A helical minibinder against a TorD family chaperone

The starting design is a 63-residue minibinder that lays two helices against a TorD family molecular chaperone from Desulfolutivibrio. All structures and binding outcomes here are computed predictions, with no affinity measurements behind them.

Target: MIPLEPISLETKLFFLSAVEFGSRLFRGPVAPDRQGMAEWLELVTLAPAELVNMLPDDRPVLPGMEPDFALPALLARLTEMDDATQASQLPEAFARLFGPGAAPGAVPGADGAMPLMAHQLALDLEYLIALLAKGFLGGAPDMAAQAGAMCRDVLAPRLADLEGRLAAGDHTGVFATAAAVMLHVVRDLGQKL

Starting design: MKRRKSEDDERLEEILRFIENLLNAFKDLREFYKDYGDDFYDDIKEIIDILNRLKEEVKKELE

Modelled complex:
Amino acid sequence: MIPLEPISLETKLFFLSAVEFGSRLFRGPVAPDRQGMAEWLELVTLAPAELVNMLPDDRPVLPGMEPDFALPALLARLTEMDDATQASQLPEAFARLFGPGAAPGAVPGADGAMPLMAHQLALDLEYLIALLAKGFLGGAPDMAAQAGAMCRDVLAPRLADLEGRLAAGDHTGVFATAAAVMLHVVRDLGQKL
Amino acid sequence: MKRRKSEDDERLEEILRFIENLLNAFKDLREFYKDYGDDFYDDIKEIIDILNRLKEEVKKELE
Repeated sequence: MIPLEPISLETKLFFLSAVEFGSRLFRGPVAPDRQGMAEWLELVTLAPAELVNMLPDDRPVLPGMEPDFALPALLARLTEMDDATQASQLPEAFARLFGPGAAPGAVPGADGAMPLMAHQLALDLEYLIALLAKGFLGGAPDMAAQAGAMCRDVLAPRLADLEGRLAAGDHTGVFATAAAVMLHVVRDLGQKL
Repeated sequence: MKRRKSEDDERLEEILRFIENLLNAFKDLREFYKDYGDDFYDDIKEIIDILNRLKEEVKKELE
């Protein structure tokens, strides 16, 4: 049986918002001062709750995915984790895992695989934002097809590898859960586009 | 009088709020990227235009 339903406006806005969240999270606190860290933290802590609020009650589990990895449950886990975490812990955890945040135009560092993966992931997610906005919000079907291919061929393998690496290294659980959320989003986009 | 339209109106009002939040986020991103003049900066400007058009379409549905 082939699903023939078009993608709803709510779903398109959810995907755009989710990918934007991922891009900003993995870019890190890019300003050199306390205000940049506070702005990144405020954004990171508020966006997951907004994303949960946009999900329909019956937002589907992707075919073949285990129920305990369902996107609503992962998002709810992400929103709960910050109540116990002090504001300074997330910027420090990011720096420990990935190094400093990356400003626009920065060349991805050659040191360590983990810093390169976060910066490259943030860049890839920015490109995906543009493809999604133009593709399925702006009516450019070739760009929607490019977004789907990027999700299947580039982003899903990278996010699966990143999630595996974070399982051992991310003691906050925030970045590991965020990578799992992004993997679910990317796989769903790859299926739909 | 039936209340089914007010449930649809509540959904559309939530969508409008979400579009407004996205517009604010991309306007902030536009300021952050303006000095770098790259392809993503140009994309952000186009995304803002797309979101403004969607906002007007949703507002018409509420009328």

Binder helix 1 runs I15, F18, I19, L22 and F26 along a largely hydrophobic stretch of the target that includes L9, L13, L16 and M54, and its Y33 and Y36 reach target loop residue P104. Helix 2 sets F40, I47 and I50 against the target helix spanning E126 to G138. Each design below is compared with the parent, meaning the best design so far.

Design 1. R11V/F26L/I47H changes a salt bridge to target E10, a ring resting on target L16, E20 and I129, and an isoleucine against target A133. Once these edits are introduced, the predicted interaction weakens sharply. No reliable pose emerges. Losing a charge pair, shrinking a ring and putting a polar group against alanine could each contribute.

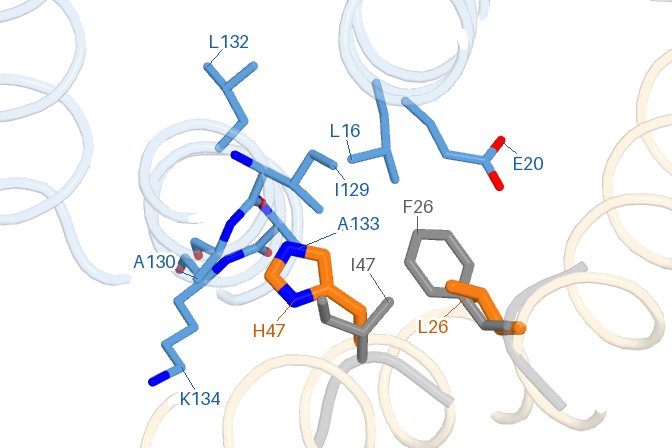
I47H and F26L, laid onto the parent's pose near target L16, E20, I129 and A133, with old side chains gray, new ones orange and target residues blue. Only one of the repeated predictions is pictured each time, with dashes for its possible hydrogen bonds; the text follows the consensus of the predictions, so the two can differ.

Design 2. I47L swaps the isoleucine on target A133 for its isomer. The edit pushes predicted binding far downward. Leucine touches target A130 and K134 as well as A133, while binder F40 loses target I129 and binder E46 stops packing on target K134. Moving the branch outward may disturb how helix 2 seats.

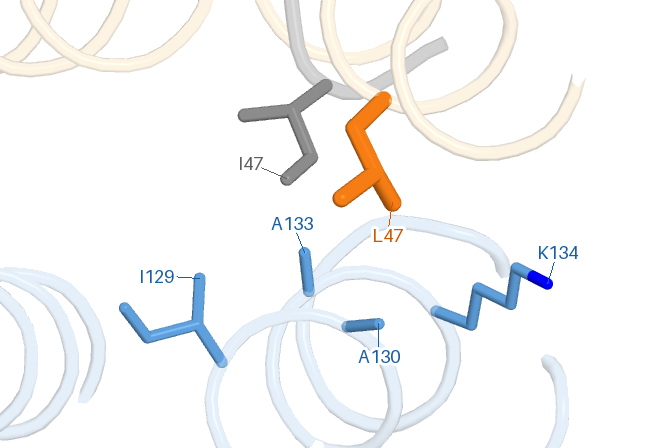
I47L beside target I129, A130, A133 and K134.

Design 3. F40Y adds a hydroxyl to the ring lying on target E126 and I129. The effect on modelled binding is detrimental. Tyrosine only grazes E126, and binder D43 comes off target A130. The site probably accommodates a plain hydrophobic ring better than one with a polar tip.

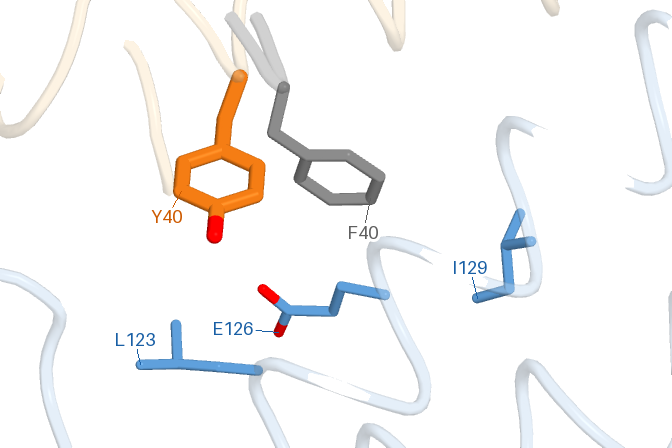
F40Y with target L123, E126 and I129.

Design 4. R11A/A25I/I50F alters the arginine paired with target E10, an alanine just reaching target E20 and R24, and the isoleucine on target K134, L137 and G138. Swapping these in is predicted to leave a much weaker binder. The complex has no dependable pose. The missing salt bridge or crowding by either larger side chain could be responsible.

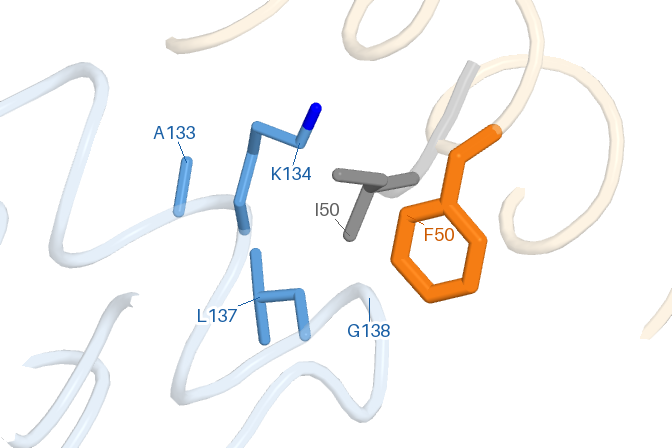
I50F near target A133, K134, L137 and G138.

Design 5. D43A trims an aspartate that sits on target A130 and forms a salt bridge with target K134. Once this variant is adopted, the binder is expected to hold the target more loosely. Alanine hardly reaches K134 and the pose shifts. A new salt bridge from binder D28 to target R24 apparently cannot make up for the one removed.

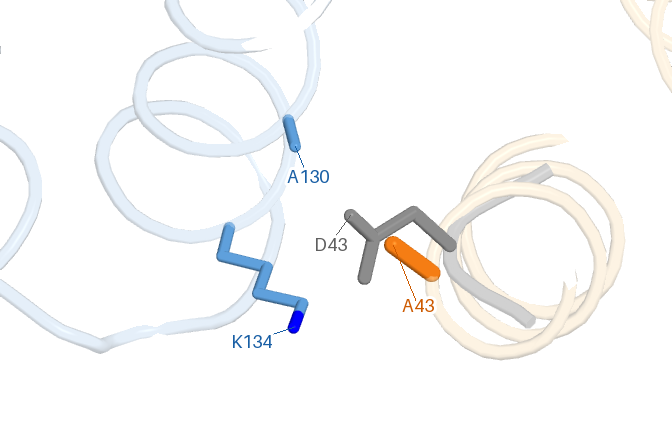
D43A next to target A130 and K134.

Design 6. I47Y puts an aromatic ring in place of the isoleucine on target A133. With it, the computed interaction weakens greatly. Tyrosine spreads over target A130, A133 and K134, but binder Y33 and Y36 leave target P104, and binder F40 leaves I129. As with leucine, a wider local footprint seems to compromise the fit elsewhere.

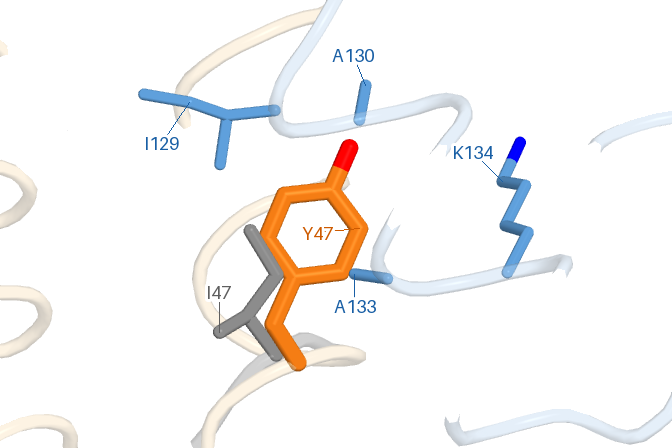
I47Y alongside target I129, A130, A133 and K134.

Design 7. F26Y/F32H/I50L changes the ring on target L16, E20 and I129, the ring on target V30, and the isoleucine on target K134, L137 and G138. Together the edits push predicted binding downward. Y26 loses L16, H32 keeps V30 and adds a hydrogen bond to target E39, and L50 trades K134 for A133. Both binder contacts with target P104 also go. Lost hydrophobic packing may outweigh the new bond, though no single edit can be blamed.

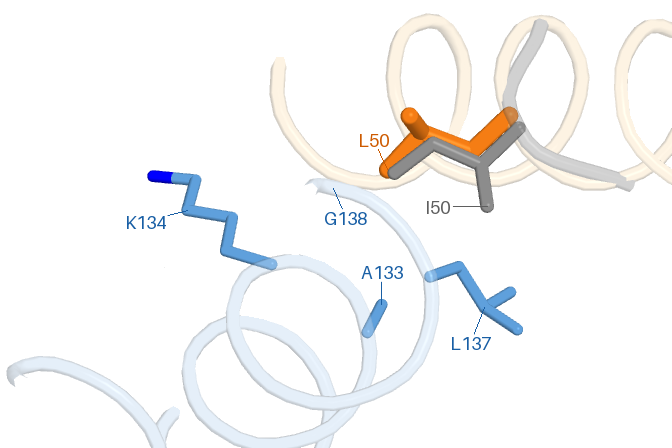
I50L against target A133, K134, L137 and G138.

Design 8. N21Y enlarges an asparagine that only brushes target E50. The predicted effect on binding is favorable, and this design becomes the parent. Tyrosine packs against target E50 and M54, and binder L22 picks up target L16. The ring likely covers surface that asparagine is too short and polar to use, with methionine a good partner for an aromatic face.

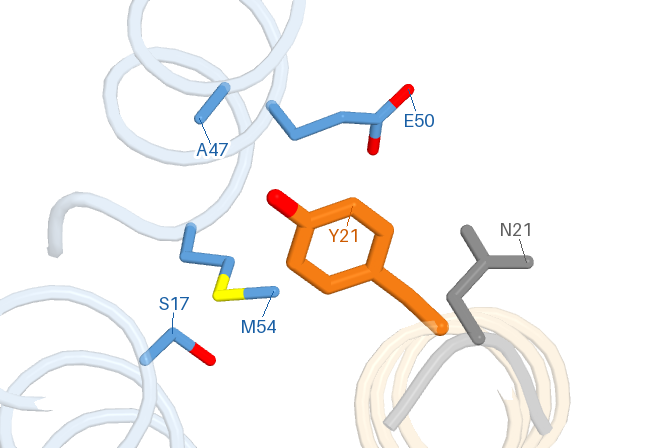
N21Y among target S17, A47, E50 and M54.

Design 9. F40M replaces the ring that, in the new parent, rests on target E126. Swapping in methionine is expected to leave a far weaker binder. E126 stays in contact, and binder L29 loses target R24 while a few contacts form elsewhere. These changes hardly explain so large a drop, but a flexible chain may support this end of helix 2 less well than a rigid ring.

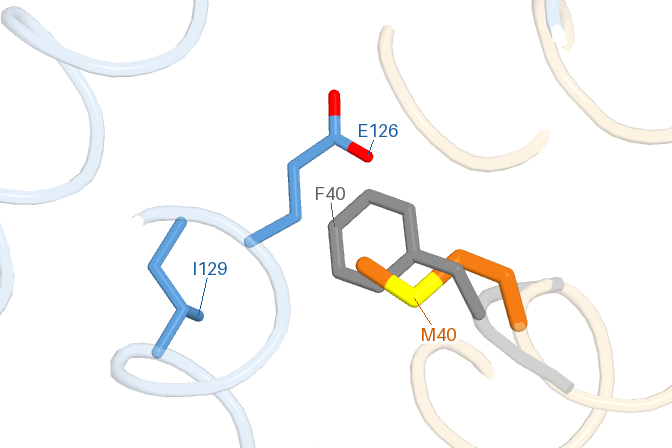
F40M near target E126 and I129.

Design 10. A25K/L29M/F40M changes the alanine near target E20 and R24, the leucine on target R24, and the ring on target E126. This variant binds more loosely in the model. K25 packs on E20, M29 only skims target I129, and M40 keeps E126, while binder Y33 and Y36 lose target P104. F40M is a likely contributor, given its result alone.

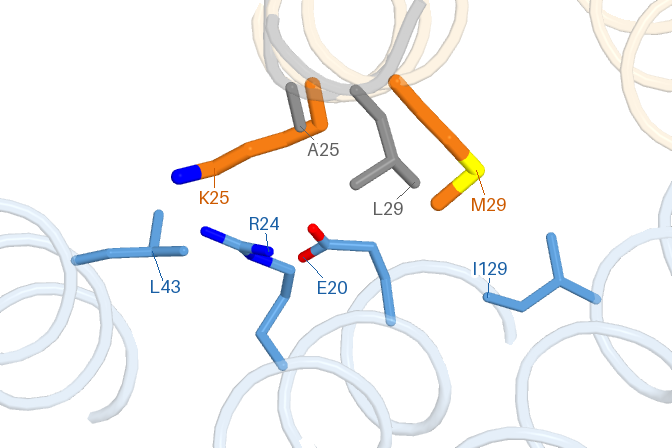
A25K and L29M with target E20, R24, L43 and I129.

Design 11. Y36N/F40M/L51E alters the tyrosine on target P104 and G105, the ring on target E126, and a leucine at the edge of target L137. Once these are introduced, the predicted interaction weakens markedly. The pose moves, N36 finds no lasting partner, and M40 and E51 make only glancing contacts. Removing two rings and placing a charge near target leucines plausibly all cost something.

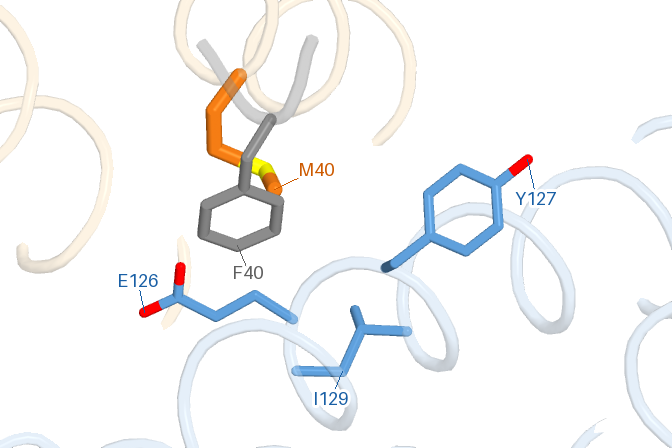
F40M beside target E126, Y127 and I129.

Design 12. I48L changes a helix 2 residue with no persistent target contact. The edit pushes computed binding downward. Leucine makes no steady contact either, so the interface offers no explanation. An effect on the binder's own packing is possible.

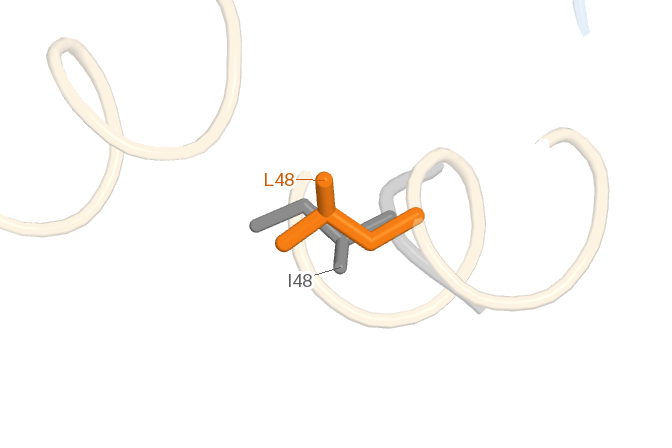
I48L, with no target residue close enough to be drawn.

Design 13. I19G removes a side chain that rests on target L13. The effect on predicted binding is strongly detrimental. Glycine scarcely reaches L13. It probably leaves a gap in the hydrophobic interface and may also loosen helix 1.

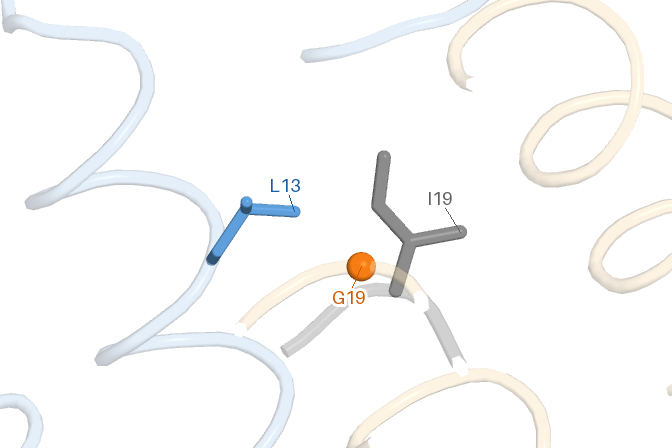
I19G opposite target L13.

Design 14. F18A/L29M/F32L changes the ring on target L13, N53 and M54, the leucine on target R24, and a ring grazing target R24, E39 and P104. Swapping these in leaves a stronger binder by prediction, and it becomes the parent. A18 keeps L13 and M54, M29 spans target E20 and R24, L32 settles on target V30 and P104, and binder Y21 gains target S17. Alanine may give Y21 room, and leucine may fit the loops better. The credit cannot be divided, and L29M also appears in design 10, where predicted binding falls.

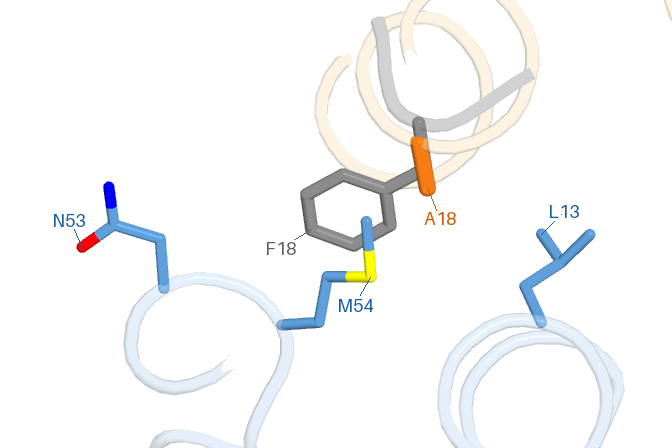
F18A with target L13, N53 and M54.

Design 15. D28P/F40M/D43S alters an aspartate just touching target R24, the ring now on target E126 and I129, and the aspartate on target A130 and K134. Once this variant is adopted, the binder is predicted to bind more loosely. P28 has no steady contact, M40 moves to target Y127 and A130, and S43 offers K134 a hydrogen bond in place of the salt bridge. The lost ring and charge echo earlier designs, and proline may also distort helix 1.

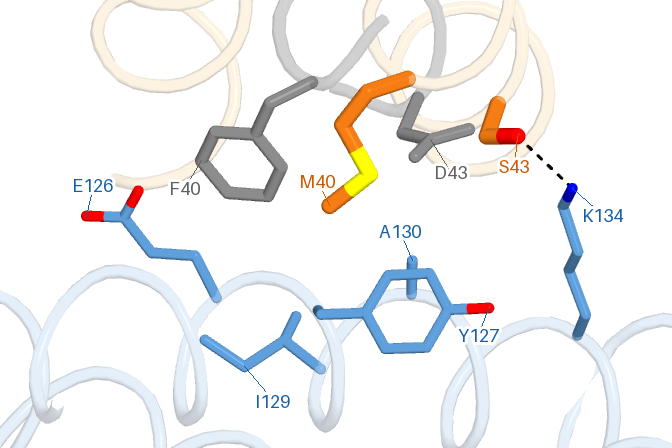
F40M and D43S near target E126, Y127, I129, A130 and K134.

The best design overall is design 14, which carries F18A/N21Y/L29M/F32L. It is predicted to bind better than the start, with a confidently modelled interface.

Final design: MKRRKSEDDERLEEILRAIEYLLNAFKDMRELYKDYGDDFYDDIKEIIDILNRLKEEVKKELE

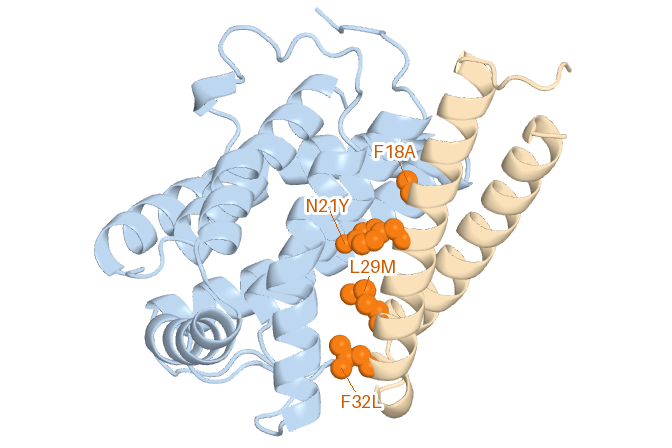
The final complex, with the target pale blue, the binder pale orange and the side chains that differ from the start as orange spheres.

On helix 1, the predictions favor hydrophobic cover of target L13 and L16 by I19, L22 and F26, and a tyrosine at binder position 21 on target E50 and M54. As a set, they favor a small residue at binder position 18 with aliphatic ones at 29 and 32. The best design also retains Y33 and Y36 on target P104 and R11 paired with target E10, though none is tested alone.

On helix 2, the predictions favor the original residues: phenylalanine at 40 by target E126 and I129, an acid at 43 for target K134, and isoleucine at 47 on target A133. Isoleucine at 50 stays on target L137, with alternatives tried only in combination. They argue against glycine at binder position 19, tyrosine or methionine at 40, losing the charge at 43, and leucine or tyrosine at 47, and even against leucine at 48, away from the target.